# Interface edits in a minibinder against a Photobacterium DNA methyltransferase

The target is methylated-DNA--[protein]-cysteine S-methyltransferase from Photobacterium, a member of a family that repairs alkylated DNA. The site combines helical surface with neighbouring loops and a short stretch of strand. The binder is a 63-residue minibinder with three helices.

Target sequence: MYYDLINTELGLIYLQADDQGLKLITIASDGYQPPPCWIHHPEKLQEYTLQLKQYLSGQRQQFSLRLAPDGTAFQHQVWQAIQAIPYGETRTSQQLAAQLGNKQAHQAVALAKNVNPIPILIPCHRVICQNPRISCRFGLDLINLLRALEKGHIPPKLRPL

Starting binder: SEALDIIKSLLRQVENGLYLLSEEELKEIYEFVKDDLDKEEYEELKKLYKEIMREIRERERNQ

In silico complex, binder last:
């Protein structure tokens, strides 16, 4: 497992990848440390960190990156539907469940969105949930900052340092 | 159920250091998916979570 980090006004953002692609984005809290067996490797993560910095600065609206998150087949279906939401647009979790043809599993759809391992690149901030406490593991503040960014209001807190 | 499978996958990610999850967050997930996850399943997941966290603490202590 390889990793790099970027520093932002919001804090440190860690990116972790293997040979299959990016597996995890972590917005670090105080005291977070990556596992000791992971290798700090800026060159292998270079395209991921570059594109993420460009997005956070408002210069990039779409990503061309290989993602390899761990998850069930159902989670991958949900994440693919989320990735299809255009920049600056939103969908409700109910709309996503209907799009997947599984209206009865709307709680599982919301859960898959909420435990997204790769926020920003799998743009769960483009999904509107009626229960904001569990709408995204990174909290409402990040969601609101990313939505403001996509409306052309570049928040200083997302600025790369 | 889909919810059970997702939470099992999440716990594997916690075990591998790919996800941070508190016991309070696990309870919140259960309350959110109660229609798809019964109490017996939740108690088994909670037992698994506690065993994973014990193993993680032991690894950190023995580094």

All structures and effects on binding described here are computed, and none is measured. Each mutant is made from, and compared with, the current lead, which is initially the starting binder. Edits are always in the binder.

## The two contact helices and their connecting loop

The first mutant combines L18D, at a loop leucine lying against target W38, with V33Y, at a helix 2 valine touching target L111. When these edits are introduced, predicted binding declines sharply. No reliable bound arrangement emerges. A charge beside tryptophan and a bulky ring in place of valine are both plausible causes.

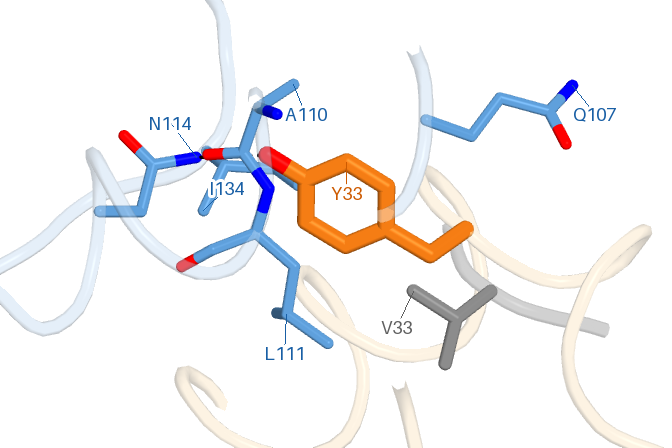
The V33Y edit near target Q107, L111 and I134, with the old side chain gray, the new one orange and target residues blue. Only one of the repeated predictions is pictured each time, with dashes for its possible hydrogen bonds; the text follows the consensus of the predictions, so the two can differ.

E2P replaces a helix 1 glutamate that rests on target F74. With the binder so modified, its predicted affinity holds steady, and the lead is unchanged. Proline keeps the F74 contact, and binder I6 now reaches target A112. The first turn of a helix usually accommodates proline, and the glutamate's charge appears dispensable.

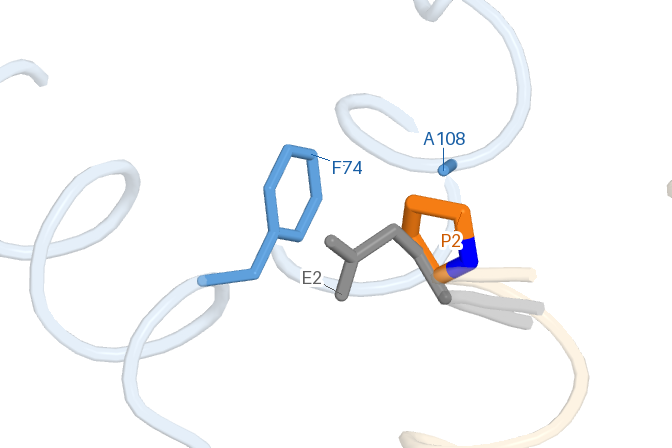
The E2P edit near target F74 and A108.

S9I alters a helix 1 serine that grazes target G71, T72 and Q75. In this mutant, predicted binding is greatly diminished. The binder cannot be placed with confidence, possibly because a branched hydrocarbon crowds this polar patch.

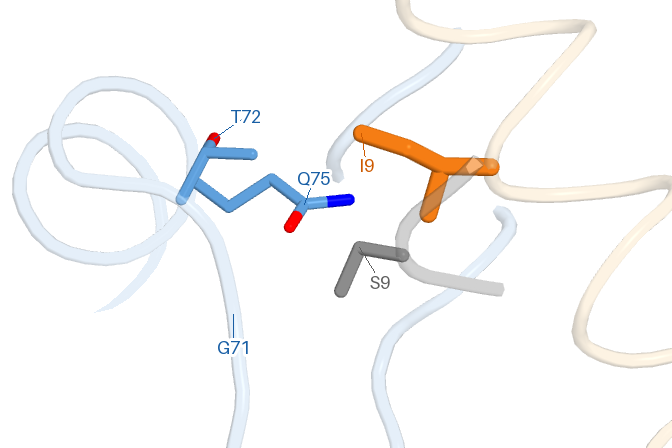
The S9I edit near target G71, T72 and Q75.

Y19L removes a loop tyrosine seated against target V115 and R137. The edit destabilizes the modelled complex. Leucine only brushes R137, and binder L18 loses target W38. The longer, flat ring probably reaches both partners and helps position the loop.

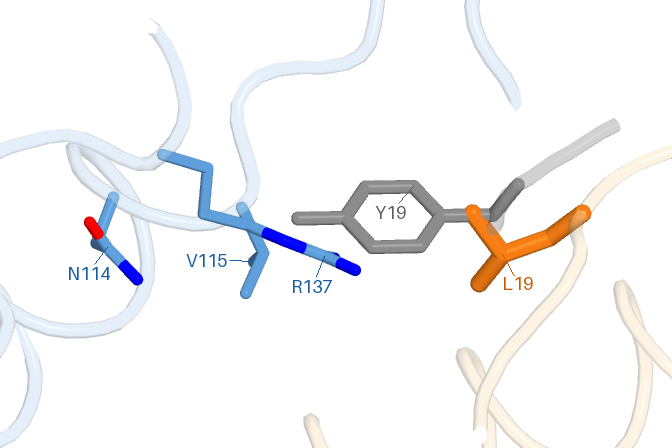
The Y19L edit near target N114, V115 and R137.

F32L and V33A shrink adjacent helix 2 residues, the first contacting target Q107, A110, N131 and I134 and the second target L111. When both enter the current lead, predicted binding is about the same, and neither is retained. Binder L32 meets target A110, L111, N114 and I134, A33 makes only marginal contact, and D35 gains a backbone hydrogen bond to target Q107. Leucine may compensate by covering L111 in the valine's place.

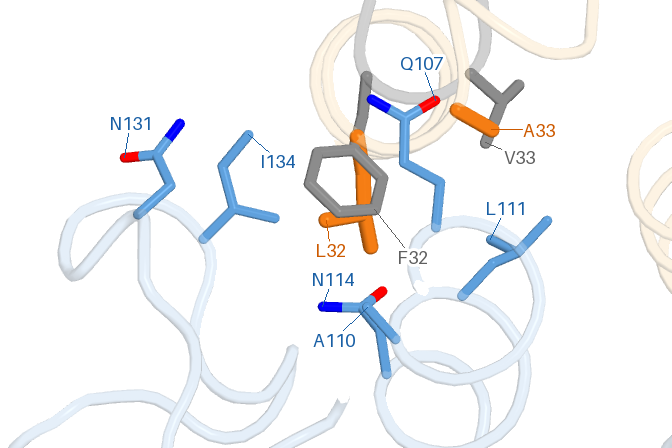
The F32L and V33A edits near target Q107, A110, L111, N114 and I134.

S9A trims the serine beside target G71, T72 and Q75, while L18K replaces the leucine on target W38. With these edits, computed affinity falls. Alanine remains at the fringe of T72 and Q75, and lysine leaves W38 to graze target R137. The lost nonpolar contact or the serine's missing hydroxyl could be responsible.

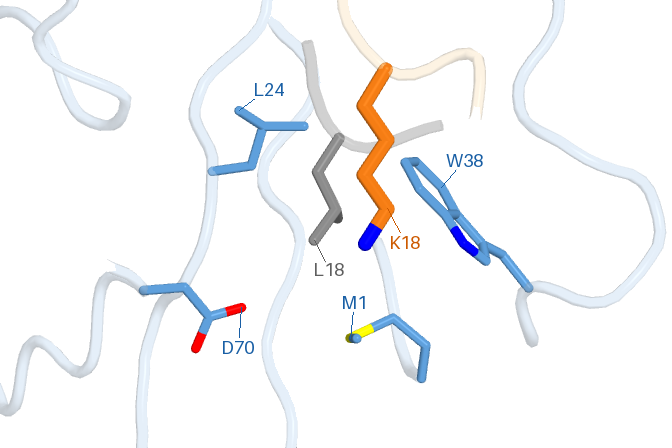
The L18K edit near target M1, L24, W38 and D70.

## The interface margins and helix 3

A3L enlarges a helix 1 alanine that scarcely reaches target A108 and L111, and G17Y adds a ring to a loop glycine just within reach of target P35 and W38. Predicted binding is enhanced, and this mutant becomes the current lead. Both new side chains settle against those same neighbours. Binder E25 gains a salt bridge with target R137 and E28 meets target I134, while the binder's L18, F32 and V33 loosen from target W38, A110 and L111, respectively. Covering more nonpolar surface probably helps, although neither edit can be credited alone.

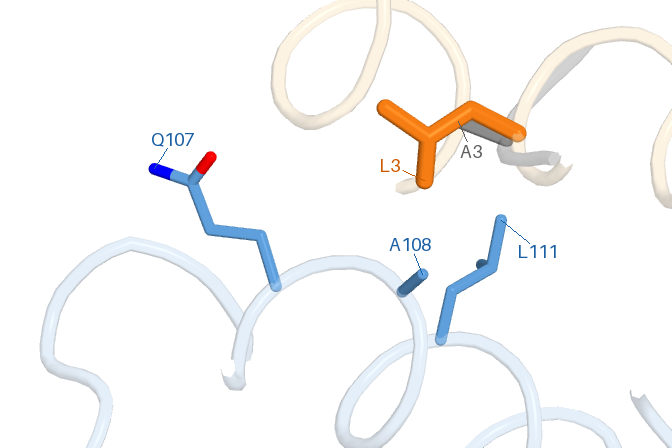
The A3L edit near target Q107, A108 and L111.

R59F changes a helix 3 arginine with no persistent target contact. The edit strongly destabilizes the predicted complex, leaving no dependable binding geometry. Interface contacts do not explain this, though an effect on the binder's own fold is possible.

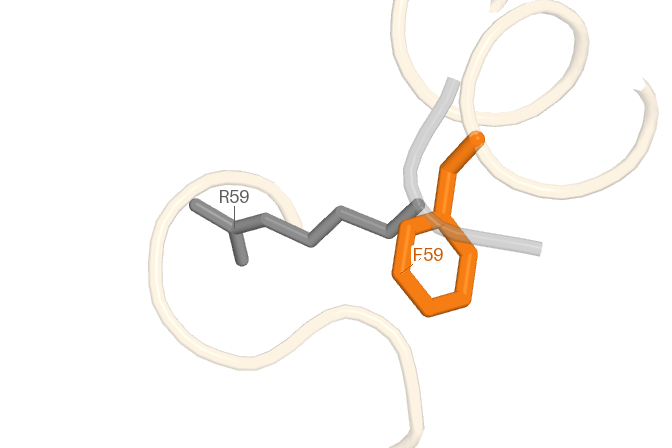
The R59F edit, with no target residue close enough to be drawn.

L21I alters a loop leucine that skims target R137. It accompanies F32L, at a phenylalanine that now lies against target Q107, L111, R133 and I134 and hydrogen-bonds to R133 through its backbone. When these are introduced, modelled binding declines steeply. Binder I21 has no stable contact, and L32 keeps only I134. Binder E25 loses its packing on R137, and E28 releases target I134 and S135. F32L was tolerated alongside V33A, so the cost may arise from L21I or from the changed surroundings of position 32.

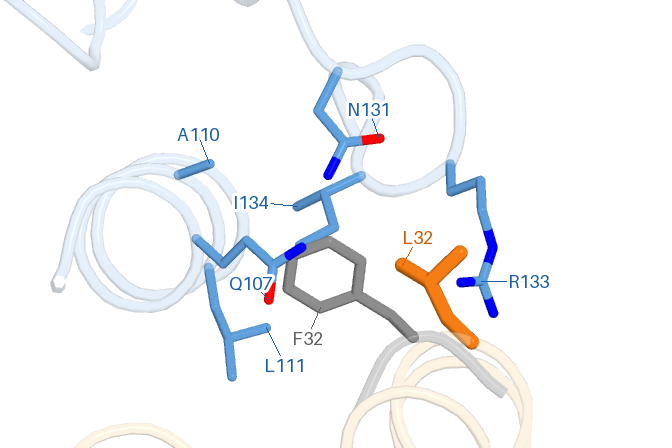
The F32L edit near target Q107, L111, R133 and I134.

V33I lengthens the valine, now only lightly touching target L111, and D36N neutralizes a loop aspartate salt-bridged to target R133. The modified binder's predicted affinity falls markedly. No convincing complex is obtained, so conservative though both edits look, crowding at 33 or loss of the charge pair at 36 may be costly.

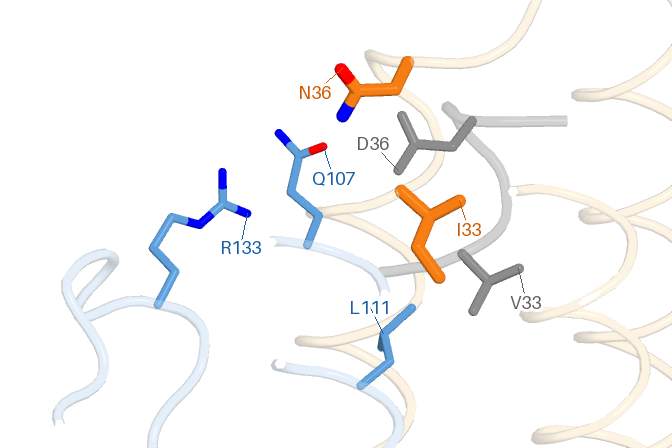
The V33I and D36N edits near target Q107, L111 and R133.

## Along helix 1 and into the loop

E2L replaces the glutamate on target F74, and L18P replaces a leucine now only loosely associated with target M1, K23, L24, W38 and D70. Computed binding is enhanced, and both edits pass into the current lead. Binder L2 spans target F74 and A108, P18 has no consistent contact, and L20 gains target L24. Leucine plausibly suits the nonpolar patch, while proline may stiffen the loop; their contributions are not separated.

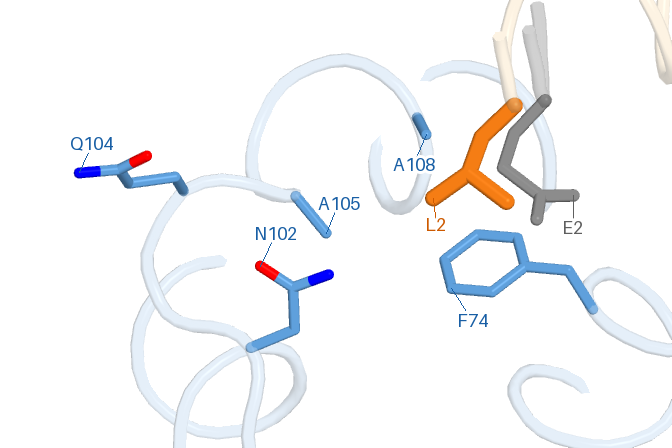
The E2L edit near target F74, A105 and A108.

L2Y enlarges that leucine on target F74 and A108, and D5M replaces a helix 1 aspartate at the edge of target T72. The pair severely destabilizes the modelled complex. Tyrosine keeps F74 but trades A108 for target A105, binder I6 picks up A108, and methionine finds no lasting partner. The ring may fit less well, or methionine may expose nonpolar surface to no benefit.

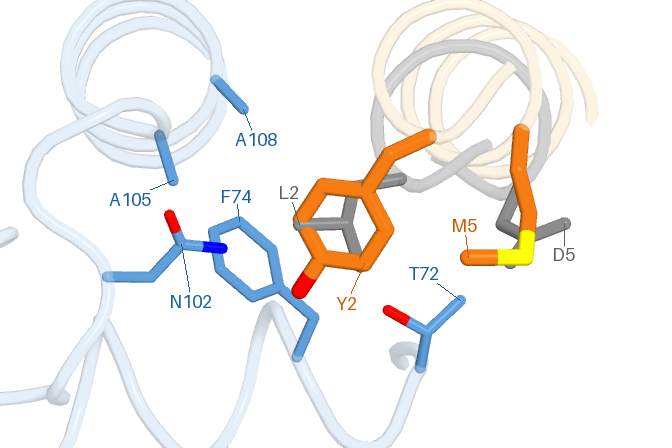
The L2Y and D5M edits near target T72, F74, A105 and A108.

L10F and Q13M change the helix 1 leucine on target V115 and a glutamine that grazes target D70 and G71. When they enter the current lead, predicted binding declines sharply. Phenylalanine touches V115 and target R137, methionine reaches target P117, and binder I6 gains target A108. However, the salt bridge from binder E25 to R137 disappears, as does the contact of binder L20 with target L24. The added bulk may displace existing interactions.

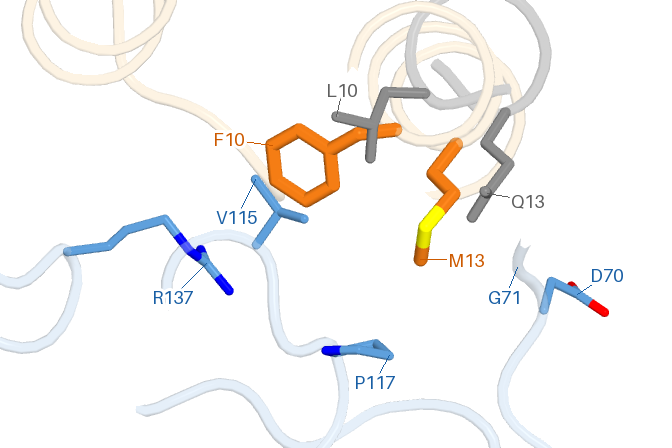
The L10F and Q13M edits near target D70, G71, V115, P117 and R137.

## Helix 2 and the polar rim

F32Y adds a hydroxyl to the ring contacting target Q107, L111, R133 and I134. With this modification, predicted affinity holds steady, and phenylalanine stays. Tyrosine preserves the packing and hydrogen-bonds to the Q107 backbone, but the backbone bond to R133 is absent. Exchanging one polar contact for another may yield little net gain.

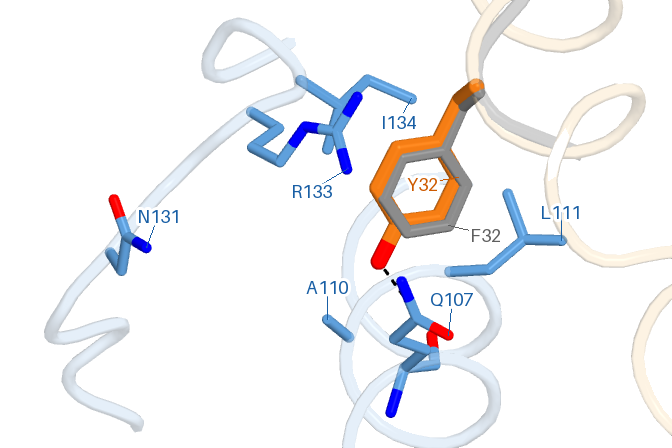
The F32Y edit near target Q107, L111, R133 and I134.

V33K replaces the valine bordering target L111, and D36E extends the aspartate paired with target R133. Predicted binding is greatly diminished. Lysine lies against L111, but glutamate forms no salt bridge and only brushes target Q107. Binder I6 and Y19 gain target A108 and P35, respectively, while E25 loses packing on target R137 and E28 releases target I134 and S135. Longer side chains may shift helix 2, so that keeping the negative charge at 36 is not enough.

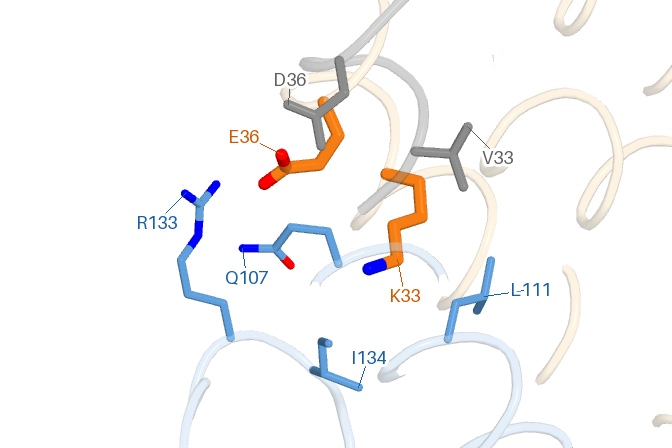
The V33K and D36E edits near target Q107, L111, R133 and I134.

N16K changes an asparagine late in helix 1 that has no regular target partner. The edit stabilizes the predicted complex and joins the current lead. Lysine forms a salt bridge with target D70, and binder Q13 hydrogen-bonds to the D70 backbone. Binder F32 and D36 also gain contacts with target Q107. Lysine's reach and complementary charge are the likely explanation.

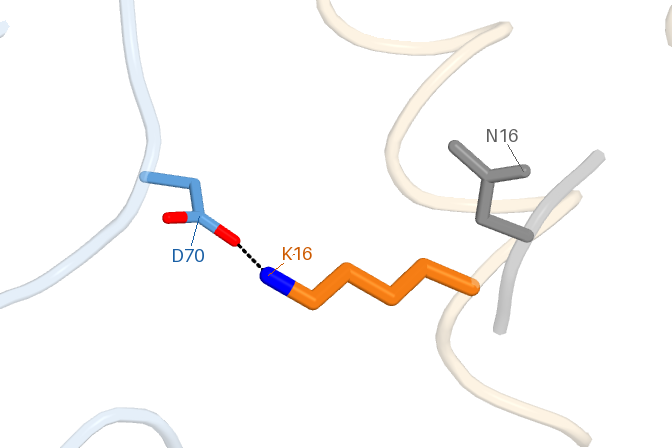
The N16K edit near target D70.

F32Y is now combined with N62S. The phenylalanine contacts target Q107, L111, R133 and I134, whereas the helix 3 asparagine lies away from the interface. When both are introduced, predicted binding declines, and the lead is unchanged. Tyrosine keeps the packing and hydrogen-bonds to target Q107, N131 and R133, while serine remains without a partner. These contacts do not account for the decline, which could reflect N62S or the presence of K16.

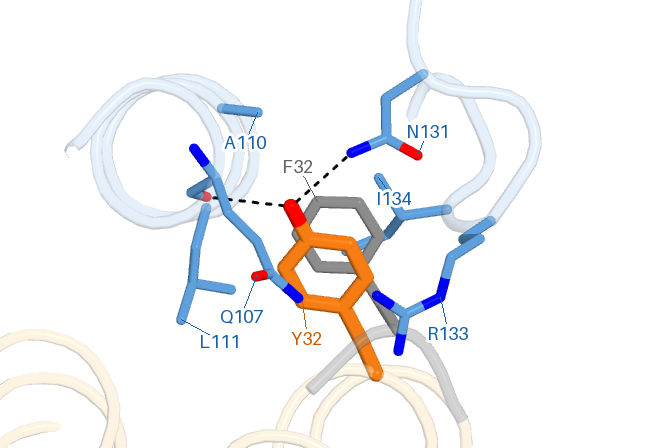
The F32Y edit near target Q107, L111, N131, R133 and I134.

## The complete interface

The best design carries E2L, A3L, N16K, G17Y and L18P. Its predicted binding is far better than that of the starting binder, and its interface is modelled with confidence.

Final binder: SLLLDIIKSLLRQVEKYPYLLSEEELKEIYEFVKDDLDKEEYEELKKLYKEIMREIRERERNQ

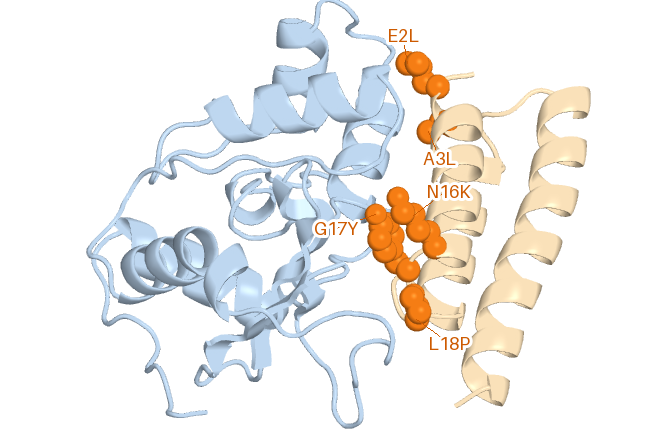
The whole final complex, with the target pale blue, the binder pale orange and side chains that differ from the start shown as orange spheres.

The predictions favor medium-sized aliphatic side chains over target F74, A108, L111, A112 and V115, supplied by binder L2, L3, I6, L10 and I29. They also favor rings at binder 17, against target M1, L24 and W38, and at 32, against target Q107, L111, R133 and I134. Tyrosine is preferred over leucine at binder 19. In the final model it rests on target Y32, while binder P18 meets target P35.

Around this core, the favored side chains are polar and complementary. Binder K16 pairs with target D70, supported by hydrogen bonds from binder Q13 and Y17. Binder E25 pairs with target R137, while binder E28 and D36 hydrogen-bond to target S135 and Q107, respectively.

The predictions disfavor isoleucine at binder 9 and phenylalanine at 59. Mutants with larger residues at 33, charges at 18, replacements for D36, or added nonpolar bulk at 5, 10 and 13 also fare poorly, although each carries paired edits. Overall, the models favor filling nearby nonpolar surface and matching exposed charges while preserving the existing contacts of helix 2.